# Fitting a nanobody to an acidic helical surface

How can a binder grip a surface crowded with negative charge? Aspartates and glutamates are well hydrated, and covering them means compensating for the water they lose. That is the problem at this site on the chromosomal replication initiator DnaA C-terminal domain-containing protein from Adlercreutzia equolifaciens. All structures and binding outcomes here are computed predictions, not measurements.

Target sequence: MEFAERCDIADAIVGAVGERFGVRPEEMMDHQQEASMVSARQVAIYLCVEFAQLSPCEVGEQFDCDCLNVLHSVSAVELHLREDKEFAQTIGGLIGELRTEYGVPLRIVQ

Starting nanobody (VHH): QVQLVESGGGLVQAGGSLRLSCAASGSTSDIWRMGWYRQAPGKQRELVAAIRKKDRTAYADSVKGRFTLSRDNAKNTVYLQMNSLKPEDTAVYYCNVRSSGQYWGQGTQVTVSS

Backbone model:
């Protein structure tokens, strides 16, 4: 899959997360500030790493942060997924919507 | 809600140029991404070019160097300048806008004859 298509999937992820969490996409992509935006931003970063076939550094470019911040965000979401079944259901629903809308082969999330 | 009006398509010889326009109206304040997709007969719709806020752009490899996407924020309008057109560029071109939801134009035919 070429880079432009991977970025297009990343944009779809940002839109879907923003809708689910009630956060505007441009606010998630800024490295601001409020706790509710931080959670949505971390989920969007996580899904981009898992679904958009972008490296952590490439995801960092999309979200205006460094690779280490991306890796920390992935780890934070992975921990949250293990600890909170309702959160895992929410993320599973987002993944289902993205798969249906784009028909993109998913990377193994586990 | 967002309404989209596309223009600029048509018939052109290979090597020629066209400029597509897409004007957004309605609830435009939350638009964060605008772009163009295309669909040739018997093929799936594919991204051509998109632009986000801060003028971050992405182009399909097949159009890089030939197509230029630009935006007029005051008019909520995007333009796709298509140069060095090839028969392979023949498709229906669709404007796409993302805000709180996703919106599509009606499509405009571009036909490039050899």

Numbering is sequential along each chain. The binder initially meets the target through its framework and all three variable loops, CDR1, CDR2 and CDR3.

## Round 1: alanine 58 to valine

The binder's Ala58, in CDR2, makes no lasting target contact. Does valine here strengthen binding?

Result: Yes, predicted binding strengthens, and this variant becomes the running best. Val58 rests against target Phe3, Ala4 and Cys7, so its extra methyl groups probably cover a nonpolar patch beyond alanine's reach. Elsewhere, binder Lys53 settles against target Glu26, while binder Lys54 loses a salt bridge to target Asp30.

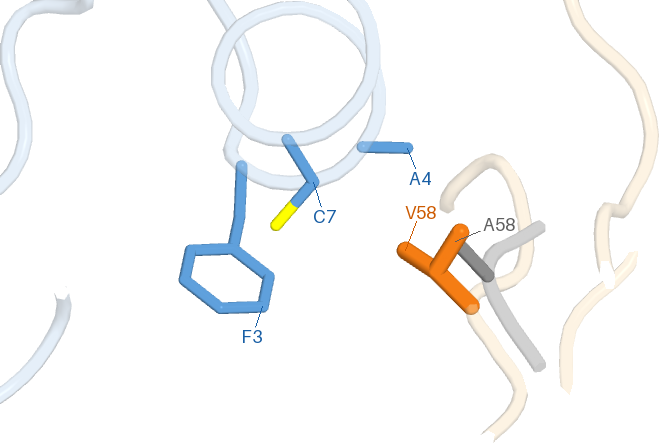
Alanine 58 to valine beside target Phe3, Ala4 and Cys7, with the old side chain gray, the new one orange and target residues blue. Dashes in these pictures mark polar contacts in a single prediction; only those that persist from model to model count as bonds in the text.

## Round 2: tryptophan 32 to aspartate, valine 58 to leucine

Binder Trp32, in CDR1, covers target Asp11, Val14, Pro25 and Glu26, while Val58 covers target Phe3, Ala4 and Cys7. Does the Asp32 and Leu58 variant bind more tightly than the running best?

Result: No; predicted binding is far weaker, and no reliable pose emerges. Putting a small acid beside target acids in place of a broad ring is a plausible cause, but leucine's share cannot be separated.

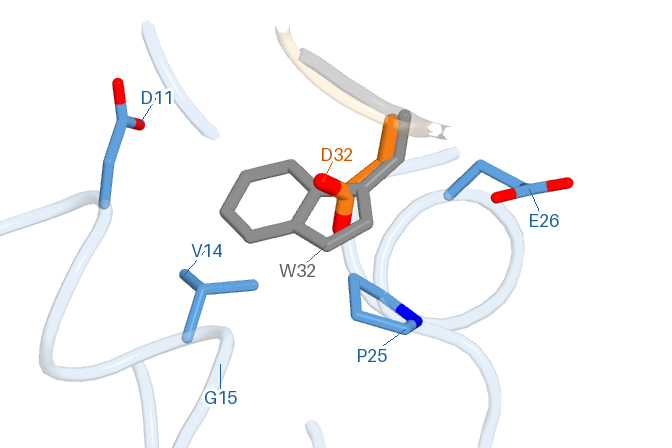
Tryptophan 32 to aspartate, overlaid on the earlier pose near target Asp11, Val14 and Pro25.

## Round 3: serine 29 to alanine

Binder Ser29, in CDR1, only grazes target Glu26. How would you characterise the impact of alanine on the bound state?

Result: The modelled bound state is about as stable as before, and Ser29 stays. Ala29 has no persistent partner, suggesting the hydroxyl contributes little. Binder Lys54 regains its bridge to target Asp30 without evident benefit.

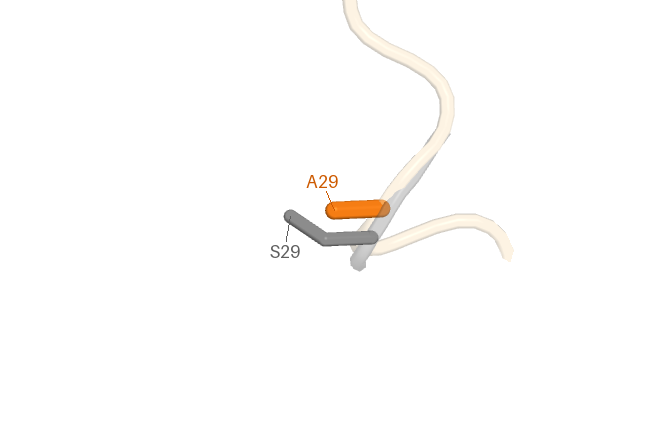
Serine 29 to alanine, with no target residue near enough to draw.

## Round 4: lysine 54 to tyrosine

Binder Lys54, in CDR2, forms a salt bridge with Asp64 in a target loop. Does tyrosine improve binding?

Result: No, it makes predicted binding worse. Tyr54 finds no steady partner, and binder Arg56 also loses its bridge to Asp64. A neutral ring apparently cannot replace the charge that holds CDR2 to this acid.

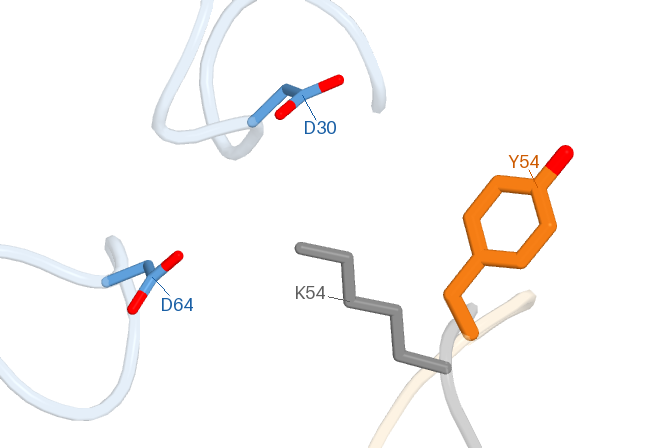
Lysine 54 to tyrosine, with target Asp30 and Asp64.

## Round 5: arginine 52 to phenylalanine

Binder Arg52, in CDR2, pairs with target Asp11 and hydrogen-bonds to target Gln62. Can you order the phenylalanine variant without worrying about losing binding?

Result: No, binding is expected to drop sharply, and the binder cannot be placed with confidence. Phenylalanine has neither a charge nor a hydrogen-bond donor, so it probably leaves both partners unsatisfied.

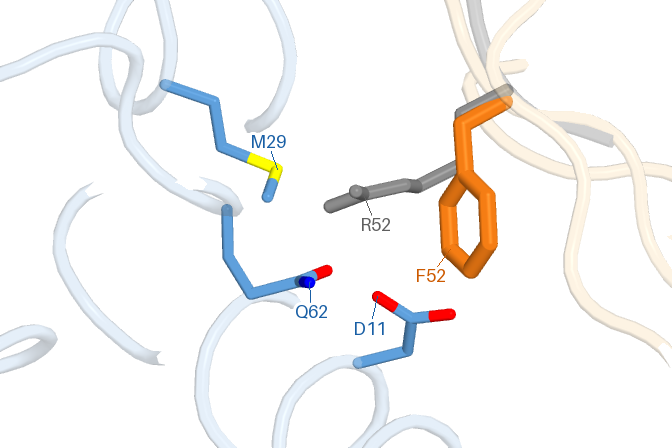
Arginine 52 to phenylalanine, overlaid on the earlier pose with target Asp11, Met29 and Gln62.

## Round 6: arginine 98 to phenylalanine

Binder Arg98, in CDR3, makes a salt bridge with target Asp8. Does phenylalanine here strengthen binding?

Result: No, predicted binding stays about the same, and Arg98 remains. Phe98 lies against target Asp11, which may offset the lost bridge. That bridge may also be dispensable because binder Arg33 and Tyr37 already engage Asp8.

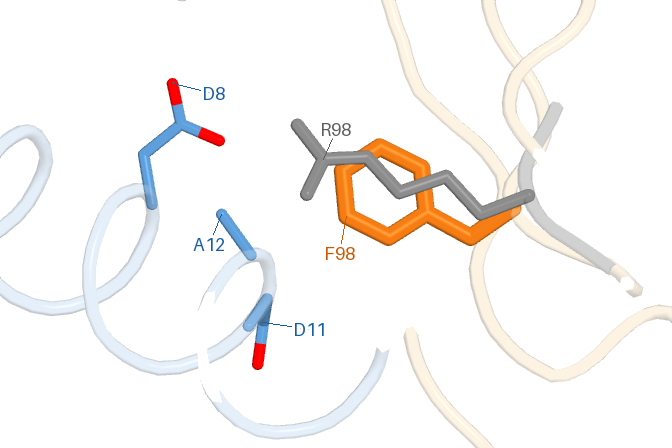
Arginine 98 to phenylalanine, with target Asp8, Asp11 and Ala12.

## Round 7: lysine 53 to threonine

Binder Lys53, in CDR2, lies along target Glu26 and hydrogen-bonds to its backbone. Does the threonine variant bind more tightly than the running best?

Result: No; computed binding is weaker. Thr53 only brushes Glu26, probably lacking the reach and charge to engage this acidic stretch. Added contacts from binder Trp32 to target Met29 and binder Lys54 to target Asp30 do not compensate.

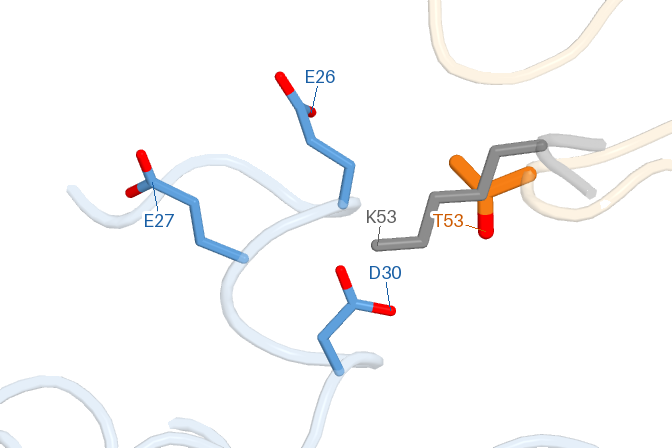
Lysine 53 to threonine, with target Glu26, Glu27 and Asp30.

## Round 8: tryptophan 32 to lysine

Binder Trp32 sits on target Asp11, Val14, Pro25 and Glu26. How does lysine affect the bound state?

Result: The modelled bound state is greatly destabilised, with no dependable pose. Although lysine complements the nearby acids, its slender chain probably cannot replace a ring spread over Val14 and Pro25.

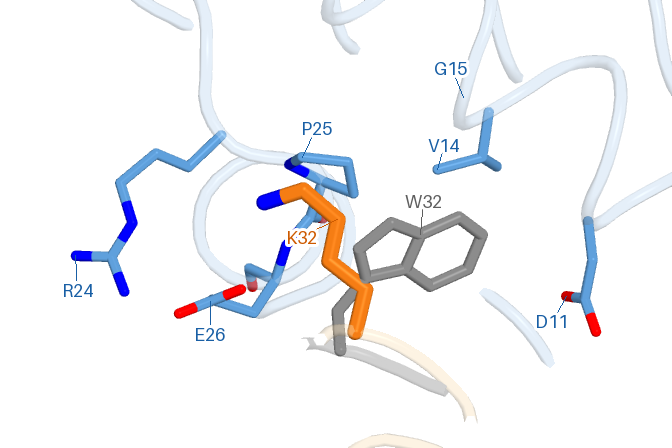
Tryptophan 32 to lysine, overlaid on the earlier pose near target Asp11, Val14, Pro25 and Glu26.

## Round 9: lysine 54 to leucine, valine 58 to isoleucine

Binder Lys54 pairs with target Asp64, and Val58 touches target Phe3, Ala4 and Cys7. Do Leu54 and Ile58 improve binding?

Result: No, predicted binding worsens. Leu54 makes no lasting contact, binder Arg56 loses its bridge to Asp64, and Ile58 keeps only Cys7. The resemblance to round 4 points to the lost charge, though isoleucine may also fit less well.

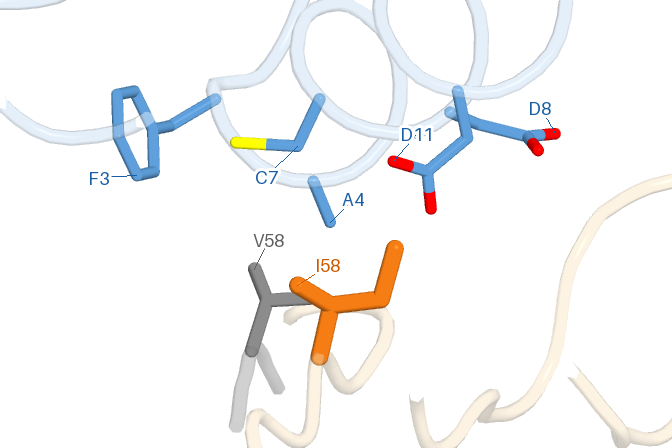
Valine 58 to isoleucine, with target Phe3, Ala4 and Cys7.

## Round 10: arginine 33 to lysine

Binder Arg33, in CDR1, bridges target Asp8 and Asp11 and rests against the latter. Can you order the lysine variant without fear of losing binding?

Result: Yes, binding is predicted to hold steady, though the running best keeps Arg33. Lys33 reproduces these contacts, suggesting either positive side chain serves. Binder Arg98 trades its Asp8 bridge for contact with Asp11, and binder Trp32 reaches target Met29.

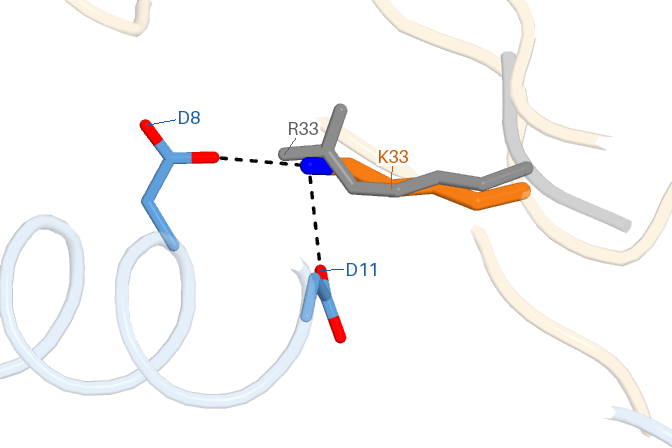
Arginine 33 to lysine, with target Asp8 and Asp11.

## Round 11: tryptophan 32 to glutamate

The binder's Trp32 ring spans target Asp11, Val14, Pro25 and Glu26. Does glutamate strengthen binding?

Result: No, predicted binding gets much weaker, and no trustworthy pose is found. Repulsion may contribute, but since lysine also fares badly, loss of the large nonpolar surface is the likelier shared cause.

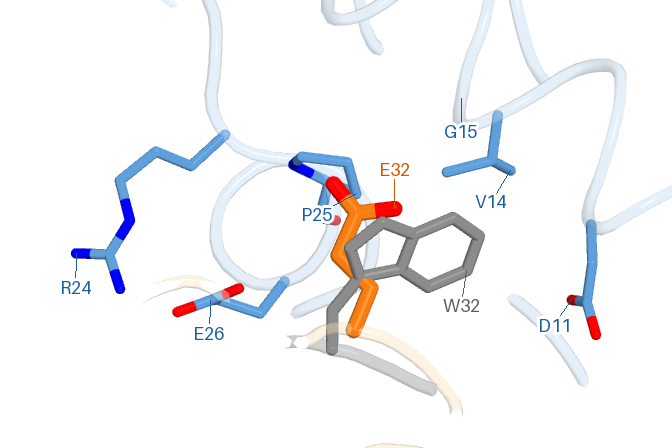
Tryptophan 32 to glutamate, overlaid on the earlier pose near target Asp11, Val14, Pro25 and Glu26.

## Round 12: serine 29 to threonine, lysine 54 to tyrosine

Binder Ser29 skims target Glu26, while Lys54 pairs with target Asp64. Does the Thr29 and Tyr54 variant bind more tightly than the running best?

Result: No; modelled binding is weaker. Thr29 holds no contact, and Tyr54 scarcely reaches target Asp30. Both bridges to Asp64 disappear, and the binder's own Asp30 sits near the like-charged target Glu26. Tyr54 alone is unfavourable in round 4, so it probably explains the decline.

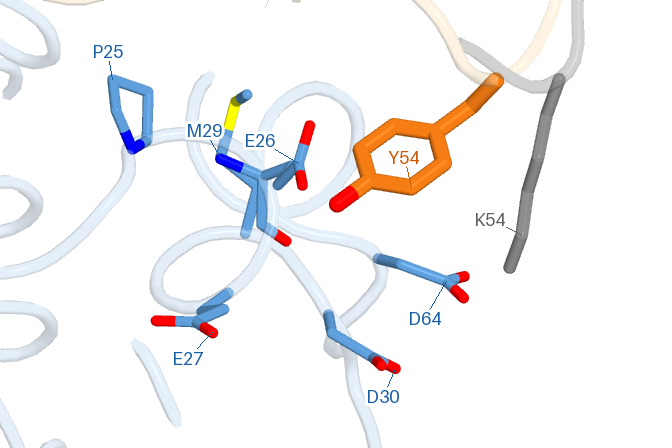
Lysine 54 to tyrosine, with target Glu26, Asp30 and Asp64.

## Round 13: arginine 52 to glutamine, arginine 56 to asparagine

Binder Arg52 engages target Asp11 and Gln62. Arg56, also in CDR2, pairs with target Asp64 and hydrogen-bonds to the backbone of target Glu61. What do Gln52 and Asn56 do to the bound state?

Result: The predicted bound state is strongly destabilised. Gln52 hydrogen-bonds to Asp11 and Gln62, and Asn56 keeps the backbone bond, but both salt bridges are gone. Neutral hydrogen bonds seem a poor substitute for charge, although neither mutation is tested alone.

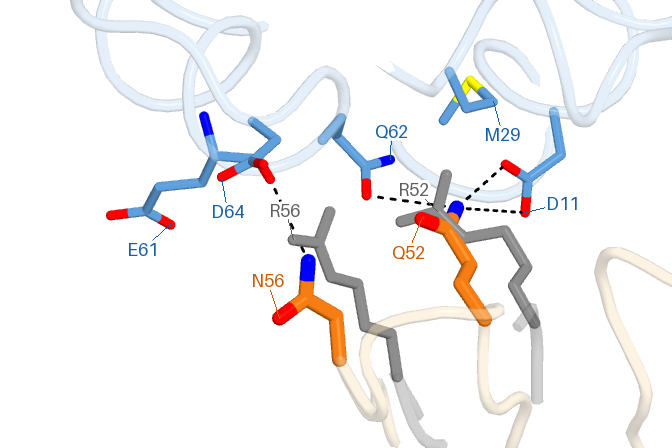
Arginine 52 to glutamine and arginine 56 to asparagine, with target Asp11, Glu61, Gln62 and Asp64.

## Round 14: arginine 52 to lysine, arginine 56 to tyrosine

In the running best, Arg52 contacts target Asp11 and Gln62, and Arg56 contacts target Glu61 and Asp64. Do Lys52 and Tyr56 improve binding?

Result: Yes, predicted binding improves, and both mutations join Val58 in the running best. Lys52 preserves the salt bridge and hydrogen bond while nestling against Asp11. Tyr56 gives up arginine's partners to lie against Gln62 and hydrogen-bond to it. Closer packing with the charge at 52 intact may explain the gain, but the credit belongs to the pair.

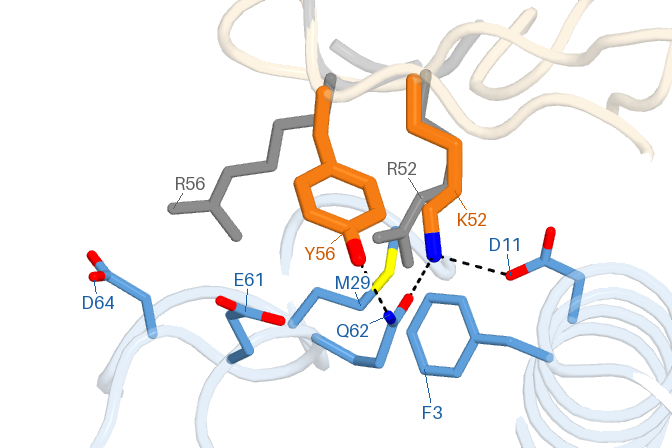
Arginine 52 to lysine and arginine 56 to tyrosine, with target Asp11, Glu61, Gln62 and Asp64.

## Round 15: lysine 52 to arginine, arginine 98 to tryptophan

Binder Lys52 holds target Asp11 and Gln62, while Arg98 pairs with target Asp8. Can you order the Arg52 and Trp98 variant without risking binding?

Result: No, binding is expected to fall steeply. Arg52 keeps both polar links but packs against target Met29 instead of Asp11. Trp98 leaves Asp8 for target Ala12, Gly15 and Tyr102, and binder Lys53 loses a bridge to target Asp30. Arginine may fit poorly alongside Tyr56, or tryptophan may be too bulky; the contacts do not settle it.

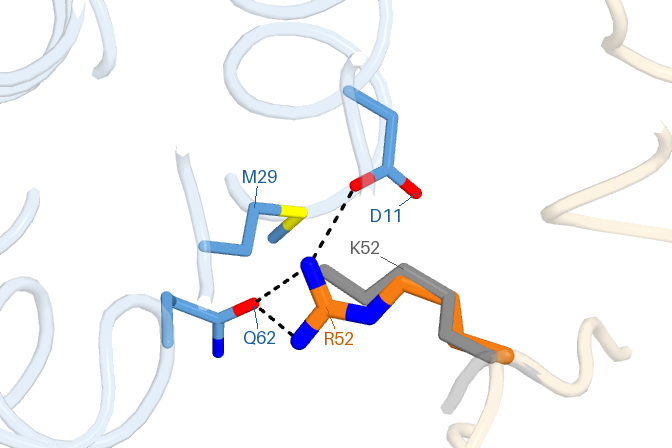
Lysine 52 to arginine, with target Asp11, Met29 and Gln62.

## Round 16: lysine 52 to arginine, lysine 54 to leucine

Binder Lys52 meets target Asp11 and Gln62, and Lys54 bridges to target Asp64. Do Arg52 and Leu54 strengthen binding?

Result: No, computed binding gets far weaker. Arg52 again leans on target Met29, Leu54 has no stable partner, and binder Lys53 moves its bridge from target Asp30 to Glu26. With tyrosine at 56, removing Lys54 leaves Asp64 unpaired, which probably hurts. Arg52, shared with round 15, may add to the loss.

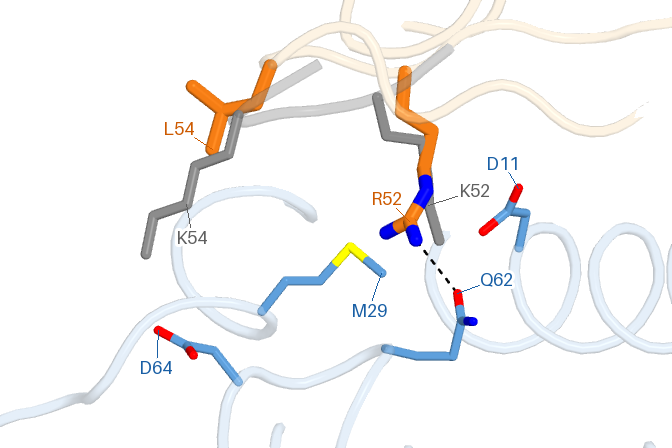
Lysine 52 to arginine and lysine 54 to leucine, with target Asp11, Met29, Gln62 and Asp64.

## Round 17: lysine 52 to leucine

Binder Lys52 offers packing and charge to target Asp11 and a hydrogen bond to target Gln62. Does the leucine variant bind more tightly than the running best?

Result: No; predicted binding is much weaker, and the pose is uncertain. As with phenylalanine, a nonpolar side chain presumably cannot satisfy these polar partners.

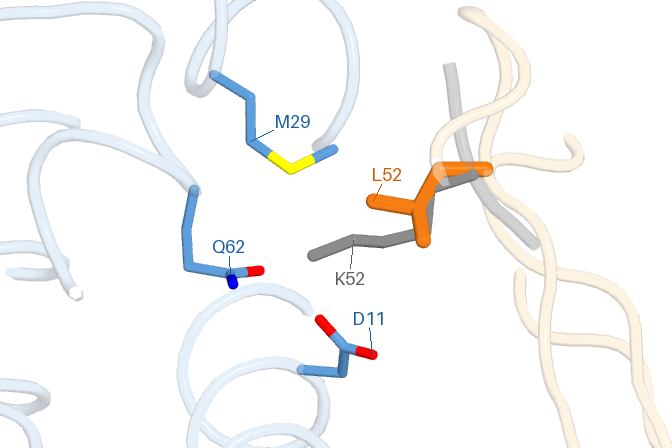
Lysine 52 to leucine, overlaid on the earlier pose with target Asp11, Met29 and Gln62.

## What this target wants from a binder

The overall best comes from round 14 and carries alanine 58 to valine, arginine 52 to lysine and arginine 56 to tyrosine. Its predicted binding is far better than the starting design's, with moderate confidence in the modelled interface.

Final sequence: QVQLVESGGGLVQAGGSLRLSCAASGSTSDIWRMGWYRQAPGKQRELVAAIKKKDYTVYADSVKGRFTLSRDNAKNTVYLQMNSLKPEDTAVYYCNVRSSGQYWGQGTQVTVSS

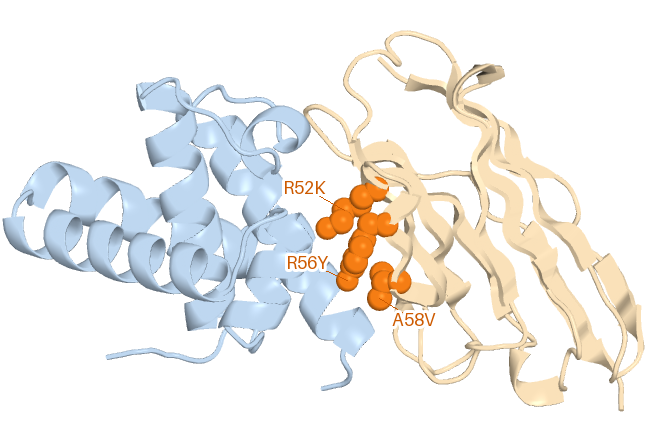
The final complex, with the target pale blue, the binder pale orange and the changed side chains as orange spheres.

The predictions favor well-placed positive charges alongside two packing contacts. Binder Trp32 spreads a broad ring over target Asp11, Val14, Pro25 and Met29, while compact Val58 suits target Phe3, Ala4 and Cys7. Binder position 52 wants a positive charge facing target Asp11, best supplied by lysine with Tyr56 against target Gln62. Lysines at binder positions 53 and 54 suit target Asp30 and Asp64, and either arginine or lysine at 33 serves target Asp8 and Asp11. Binder position 29 tolerates alanine and 98 tolerates phenylalanine.

The predictions argue against charged replacements for Trp32 and neutral ones at 52, 53 or 54. Larger residues at 58, tryptophan at 98 and arginine at 52 alongside Tyr56 also warrant caution, though each is tested only with another mutation.